# Binder mutations at the surface of a Motilibacter DUF6941 protein

The target is a DUF6941 family protein from Motilibacter, possibly a single domain of it.

Target sequence: MDAVLILADAAQQSEPGGKVHILGAGWSVTGPAVAAGAVVVFLWIPWDQTDGSHEVVLSLQDADGHVVEVPSPDGPVPLRIPNTVQVGRPPATPAGTPIDASFVVNYGPGLPLAPGERYTWQLEIDGESKEHWSRGFLVRPLSAGLPEGLVG

Starting minibinder sequence: QRRRVRRLKFEFMTPDGPFWIWVQVNDADDDDDDDERFERLVERVRRLFERFFGRNGFRFREEDQ

Co-folded model of the target and the binder:
């Protein structure tokens, strides 16, 4: 199966198998105070893999490939966002037709990312990952005295 | 055809305040007729979060029931 990731300011899917509503799609630079954002994942599932559910995991990686950690009571834990995608075969769908699927992750402001660093959202599907199942971005460096975000 | 989407909200506490992640769960299987299968799917996602972050690593609520 295959996938593509898009970064956006916000996204919502109002019905399963329906269109994804995306605001501010296609950014690759944010910050330096990391704003709210979204990761939209589009999937293409081969017909012979459509009867069941698929576990997806979206992880945020730093430039060294280490997963960004968030606080927890038992110490920092990796930011790995699980979901399940369940697809079926719509009535009257021709056999052999790939099935479209999607899922959306929205996050609030305050991701603990360092100014001036690059990060990558990376997707795994059923424990498998591919290099192109990713989307990178830059967090703007802190501006030394420049007003109103002239650095970005 | 009964297809569903639900937004699940997970709150992580940081020293600078809460950090939120919203995940949408959908069920695009058009041969399913009821809410019980969808509720099991939602509960499975919740349990995955507990496995990944620990039971006490976040607070959970649903936004679109």
């Amino acid at each position: 199966m295959d996938a593509v990731l898009i970064l956006a300011d916000a996204a919502q899917q109002s019905e399963p198998g329906g269109k994804v509503h995306i605001l501010g799609a296609g950014w690759s630079v944010t910050g330096p105070a990391v704003a709210a954002g979204a990761v939209v994942v589009f999937l293409w599932i081969p017909w012979d893999q459509t009867d069941g559910s698929h576990e997806v995991v979206l992880s945020l990686q730093d430039a060294d490939g280490h997963v960004v950690e968030v606080p927890s009571p038992d110490g920092p834990v990796p930011l790995r966002i699980p979901n399940t995608v369940q697809v079926g075969r719509p009535p009257a769908t021709p056999a052999g037709t790939p099935i479209d699927a999607s899922f959306v992750v929205n996050y609030g402001p305050g991701l603990p990312l360092a100014p001036g660093e690059r990060y990558t959202w990376q997707l795994e599907i059923d424990g498998e990952s591919k290099e192109h199942w990713s989307r990178g971005f830059l967090v703007r460096p802190l501006s030394a005295g420049l007003p109103e975000g002239l650095v970005g | 055809q009964r297809r569903r989407v639900r937004r699940l909200k997970f709150e992580f506490m940081t020293p600078d305040g809460p950090f939120w992640i919203w995940v949408q769960v959908n069920d695009a299987d058009d041969d399913d007729d009821d809410d019980e299968r969808f509720e099991r799917l939602v509960e499975r996602v919740r349990r995955l979060f507990e496995r990944f972050f620990g039971r006490n690593g976040f607070r959970f609520r649903e936004e679109d029931q």

All structures and outcomes here are computed rather than measured, and real binding may differ.

## The second strand and the helix

The first mutant changes the binder by I21L, D29L, R44Q and L48F. Seemingly, its predicted affinity is far lower than that of the running best, the starting design. In that design, I21 rests on target I81, D29 meets target G88, R44 hydrogen-bonds to target S53, and L48 lies over target E55 and P82. The mutant cannot be placed reliably, so no single cause stands out.

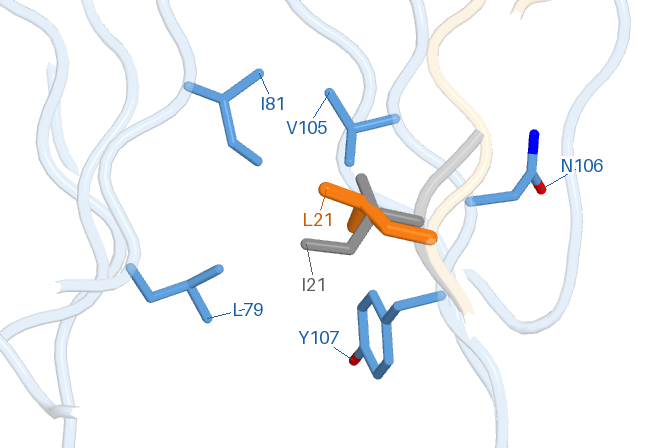
I21L near target L79, I81 and Y107, with the old side chain gray, the new one orange and target residues blue. These views use one predicted model apiece and draw its polar contacts as dashes; the text goes by what most predictions agree on, which may be fewer bonds.

For F19Y with A28H, we'd expect binding to be weaker than the running best's. Y19 leaves target Y107 and L111 for V70 and a hydrogen bond to the P71 backbone, while binder F53 loses target V70. H28 gains backbone hydrogen bonding with target Q86. Giving up a hydrophobic seat may outweigh the new polar contacts.

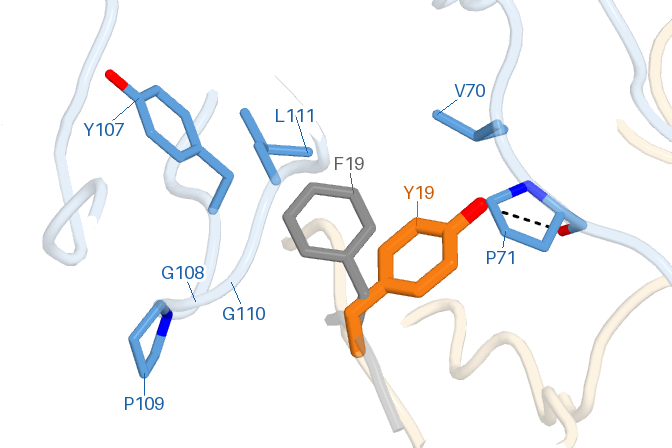
F19Y among target V70, P71, Y107 and L111.

Modelled binding strength for V23F with F52M seems far lower than for the running best. V23 only grazes target I81 and its neighbors, and F52 covers target V57, R80 and P82. The mutant's position is uncertain; a phenyl ring at 23 may be too bulky.

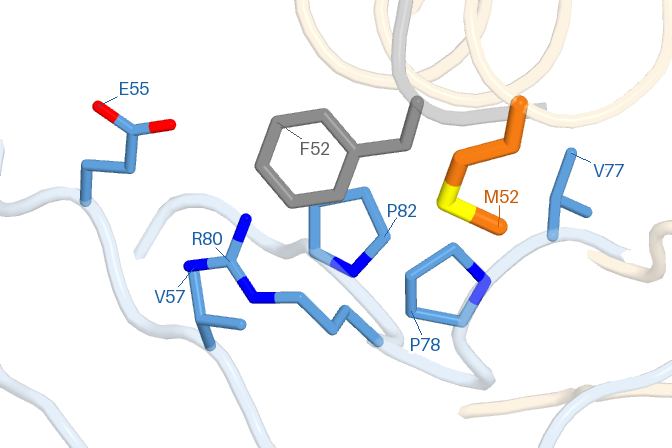
F52M, overlaid on the earlier pose, near target V57, R80 and P82.

## The helix face and the strand pairing

Seemingly, R44E has lower predicted affinity than the running best. E44 still touches target T84 but loses arginine's hydrogen bond to target S53, and binder D29, V45 and L48 each shed contact. A shorter, negative side chain plausibly sits poorly near target E55.

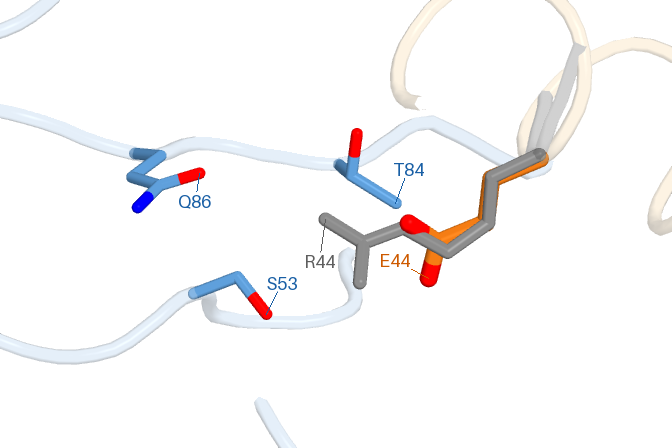
R44E beside target S53, T84 and Q86.

For V5Q, Q24L, D30W and F53K together, we'd expect binding far weaker than the running best's. No dependable complex emerges. V5 originally lies against target E15 and P16, Q24 hydrogen-bonds to the target Q13 backbone, and D30 has no lasting partner. F53 covers target V70, V77 and L79, a greasy patch unlikely to welcome lysine.

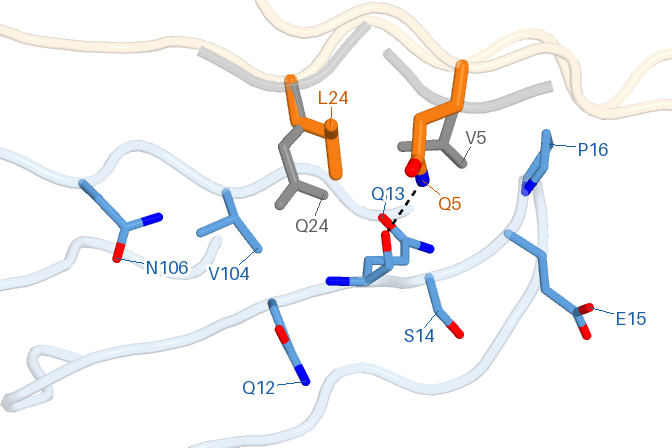
Q24L and V5Q near target Q12, Q13, E15 and P16.

Modelled binding strength for R44E with F52Q seems level with the running best. E44 again loses target S53. Q52 gives up the ring's contacts with target V57 and P82, keeps R80, and hydrogen-bonds to the P78 backbone. Since R44E alone is unfavorable, F52Q appears to compensate, though neither is kept here.

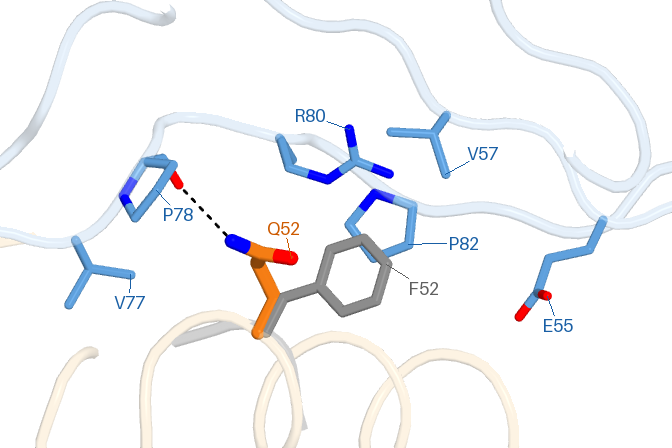
F52Q near target V57, P78, R80 and P82.

Seemingly, V25N with F52Q has higher predicted affinity than the running best. Where V25 hardly reaches target N83, N25 hydrogen-bonds to it and to the T84 backbone. Q52 again finds target P78, and binder N26 gains backbone pairing with target S102, although binder Q24 loses its bond to target N83. Both amides seem suited to exposed polar groups, and the pair enters the running best.

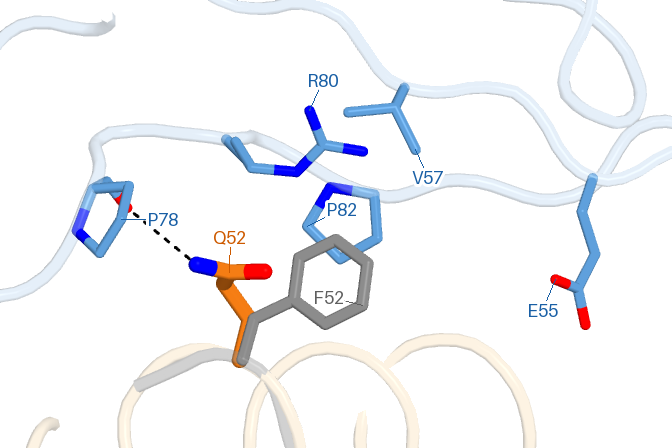
F52Q with target P78, R80 and P82.

## The binder's sheet and its surroundings

For V5I, we'd expect binding to be weaker than the running best's. I5 retains target E15 and P16 and adds S14, while binder N26 gains a hydrogen bond to target Q13. These contacts do not explain the decline.

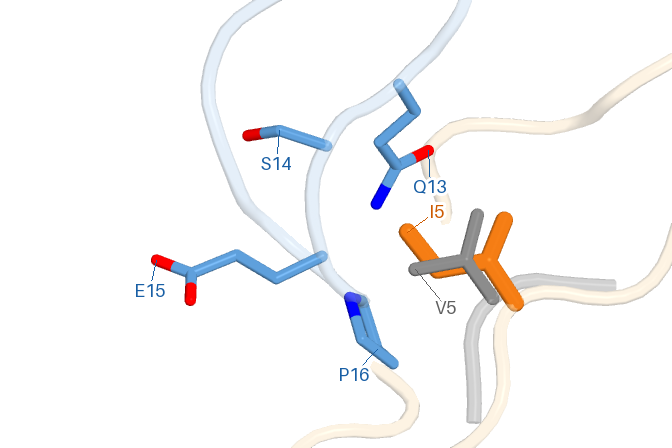
V5I against target S14, E15 and P16.

Modelled binding strength for Q24Y, F49L, N56F and Q65K together seems far lower than for the running best. N56 and Q65 are peripheral, but Q24 bonds to the backbone of target Q13 and V104, and F49 covers target I81 and P82. Disturbing either central position could explain why the mutant finds no settled placement.

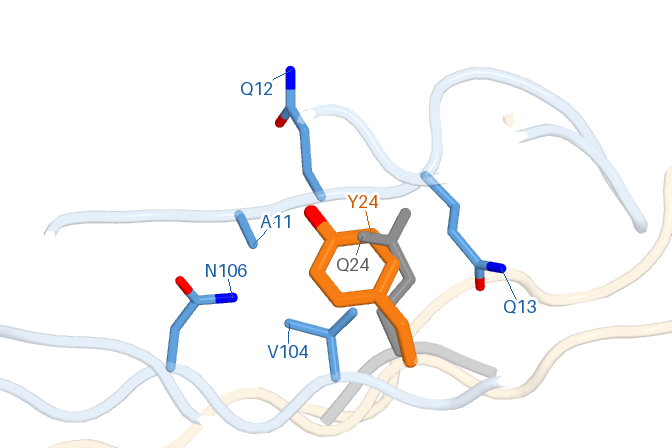
Q24Y near target Q12, Q13 and V104.

Seemingly, the R4W, Q24L, N56I and Q65N mutant has far lower predicted affinity than the running best. Its docking is unresolved. R4, N56 and Q65 only skim the target beforehand, so suspicion falls on Q24L, whose side chain cannot hydrogen-bond, though it is not isolated.

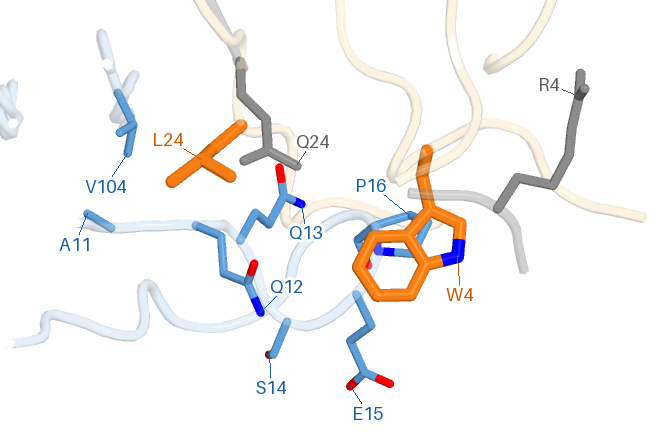
Q24L and R4W, overlaid on the earlier pose, near target Q12, Q13 and P16.

For N25D, R44Y, L48Y and Q65A together, we'd expect binding far weaker than the running best's. D25 loses the hydrogen bonds to target N83 and T84, perhaps because a carboxylate cannot donate them. The tyrosines spread over target E55, R80, P82 and T84, while A65 stays marginal. Binder Q24 loses target Q13 and its pairing with V104, suggesting that the extra aromatic contact cannot offset a disturbed strand.

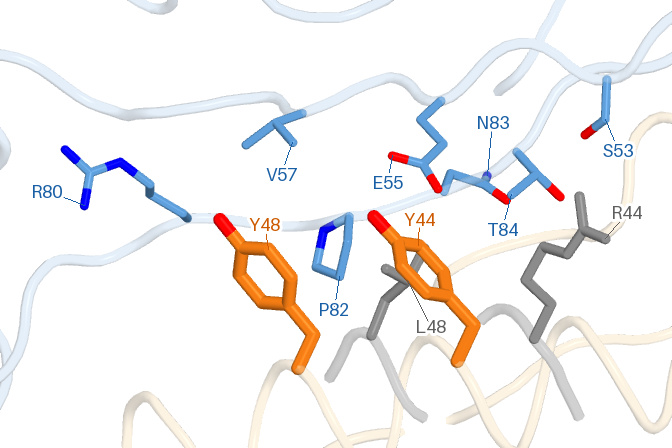
R44Y and L48Y near target E55, R80, P82 and T84.

## The paired strand

Modelled binding strength for V23I seems higher than for the running best. Valine only brushes target I81, whereas isoleucine settles against it. The added carbon probably fills a small hydrophobic gap while preserving the beta-branching that suits a strand. I23 joins the running best.

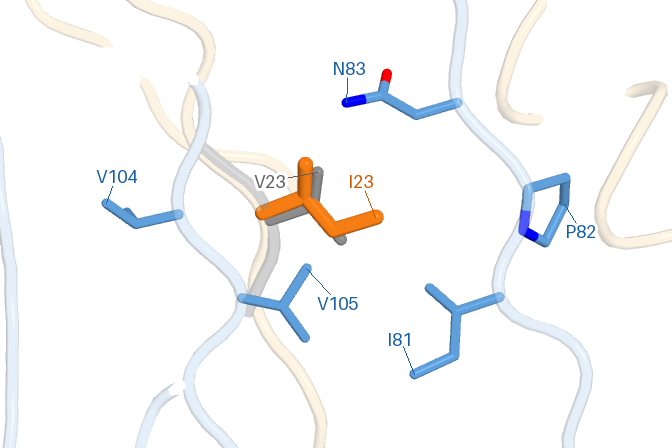
V23I beside target I81, V104 and V105.

Seemingly, the R2S, R3I, I23K and Q24R mutant has far lower predicted affinity than the running best. R2 and R3 have little contact to lose, but I23 and Q24 engage target I81 and Q13. Adjacent positive charges here may disrupt the strand's fit, and no trustworthy arrangement is found.

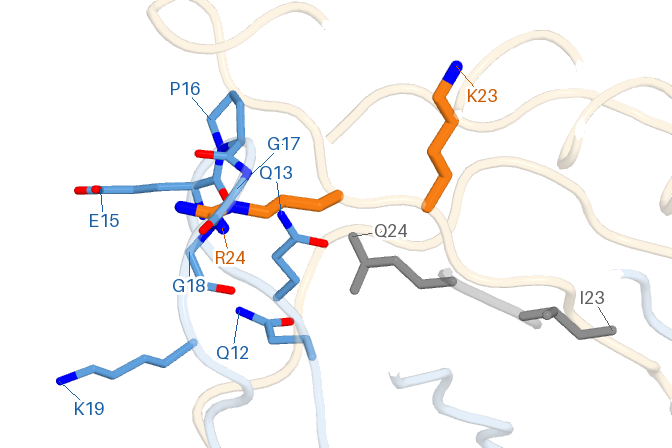
Q24R and I23K, overlaid on the earlier pose, near target Q12, Q13 and E15.

For N26E, we'd expect binding far weaker than the running best's. E26 keeps its pairing with target S102 but loses asparagine's side-chain hydrogen bonds to target Q13 and the G18 backbone. Binder N25 also loses target T84. New bonds from binder R7 and Q65 to target Q12 do not make up the difference; the site seems to prefer a short, neutral amide.

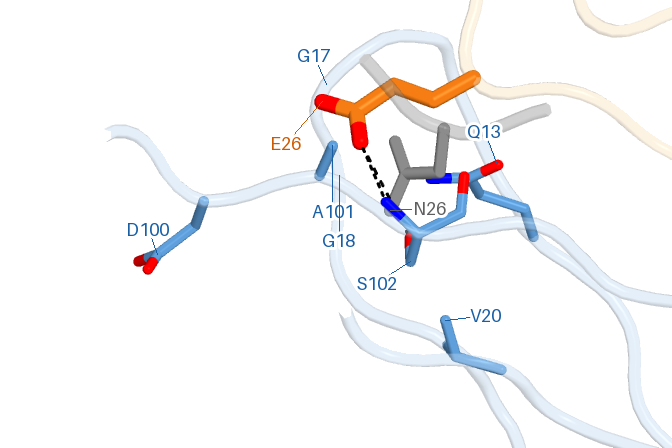
N26E among target Q13, G17, G18 and S102.

Modelled binding strength for F19Q with D29K seems far lower than for the running best. D29 has no persistent contact by now, whereas F19 nestles against target Y107, G108 and L111. Losing that ring is the likelier reason the mutant cannot be positioned with any certainty.

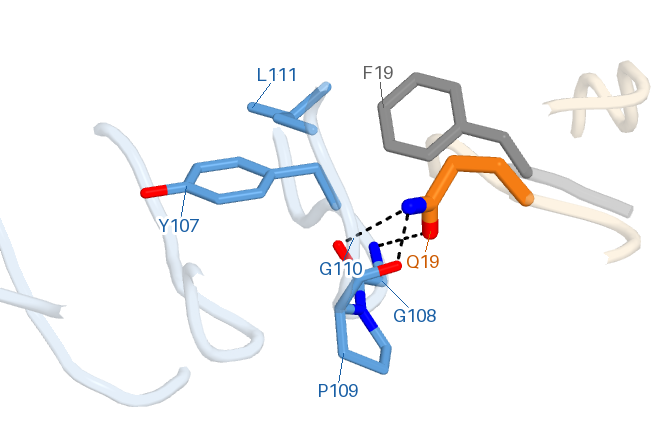
F19Q near target Y107, G108 and L111.

## The first strand and the helix

Seemingly, K9R has about the same predicted affinity as the running best. Neither side chain holds onto the target, and the charge is unchanged. Elsewhere, binder W20 loses contacts while W22, R37 and Q65 gain some. K9 is retained.

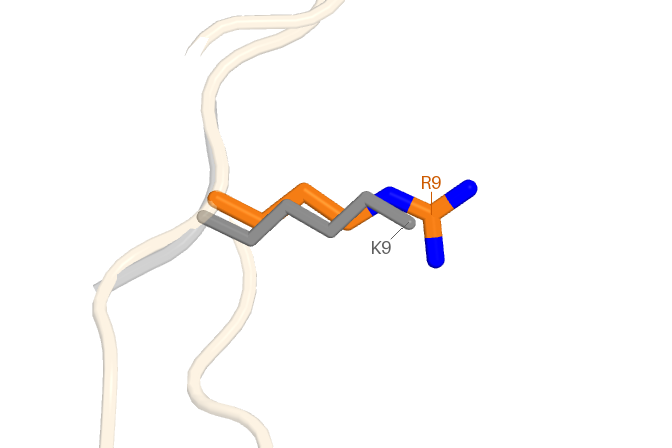
K9R, with no target residue close enough to draw.

For R2I, D29E, R44S and L48I together, we'd expect binding far weaker than the running best's. R2 and D29 lack steady partners, but R44 reaches target S53 and T84, and L48 rests on target P82. The helix mutations may loosen that grip, although the mutant's placement is too doubtful to tell.

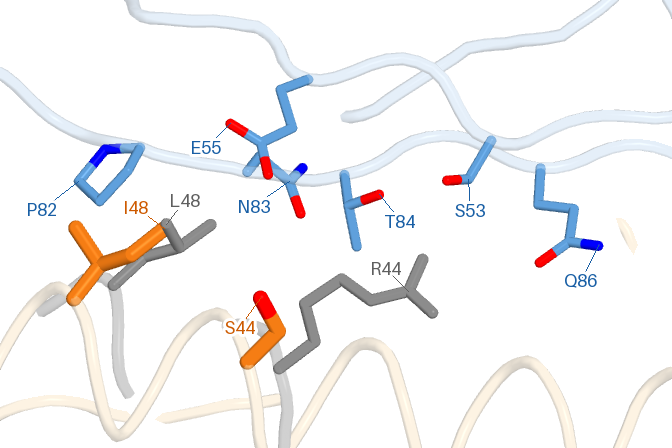
R44S and L48I, overlaid on the earlier pose, near target S53, P82 and T84.

Modelled binding strength for Q1S, W22Q, R37E and L48R together seems higher than for the running best. R48 keeps leucine's contact with target P82 and adds a salt bridge to E55 and hydrogen bonds to the V56 and N83 backbones. Q22 preserves the strand pairing and trades tryptophan's broad contact for a side-chain hydrogen bond to target N106. E37 newly bonds to target Q86, while S1 stays free. Better polar matching is a plausible reason, but no mutation is isolated, and all four are kept.

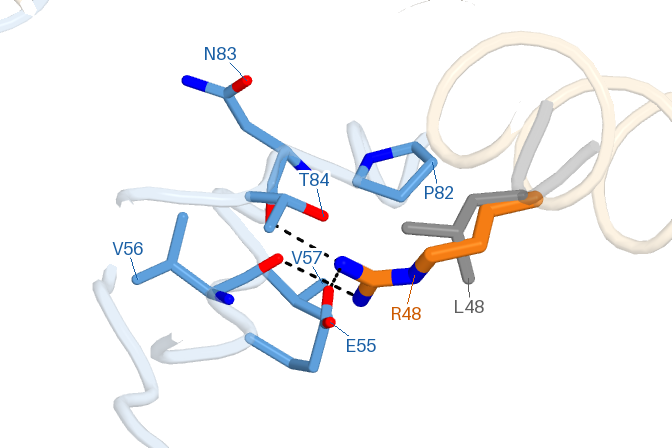
L48R with target E55, V56, P82 and N83.

## What the target wants

This last mutant is the overall best, predicted to bind far more strongly than the start. It carries Q1S, W22Q, V23I, V25N, R37E, L48R and F52Q.

Final sequence: SRRRVRRLKFEFMTPDGPFWIQIQNNDADDDDDDDEEFERLVERVRRRFERQFGRNGFRFREEDQ

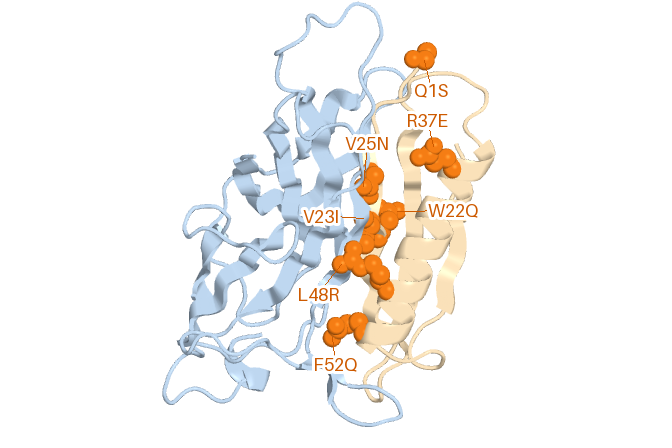
The final complex, with the target pale blue, the binder pale orange and side chains changed from the start as orange spheres.

The predictions favor a binder strand whose positions 20, 22, 24 and 26 pair with target G108, N106, V104 and S102. Hydrophobic side chains support it: F19 against target Y107 and L111, I21, I23 and F49 around target I81, and F53 over target V77 and L79. Neutral amides suit binder positions 22, 24, 25 and 26. On the helix, the favored design offers R44 and R48 to target E55, Q52 to the target P78 backbone, and E37 to target Q86.

The predictions disfavor glutamate at binder positions 26 and 44 and isoleucine at 5, each tested alone. On evidence from combined mutations only, they also discourage replacing F19 or Q24, putting a ring or charge at 23, or placing an acid at 25.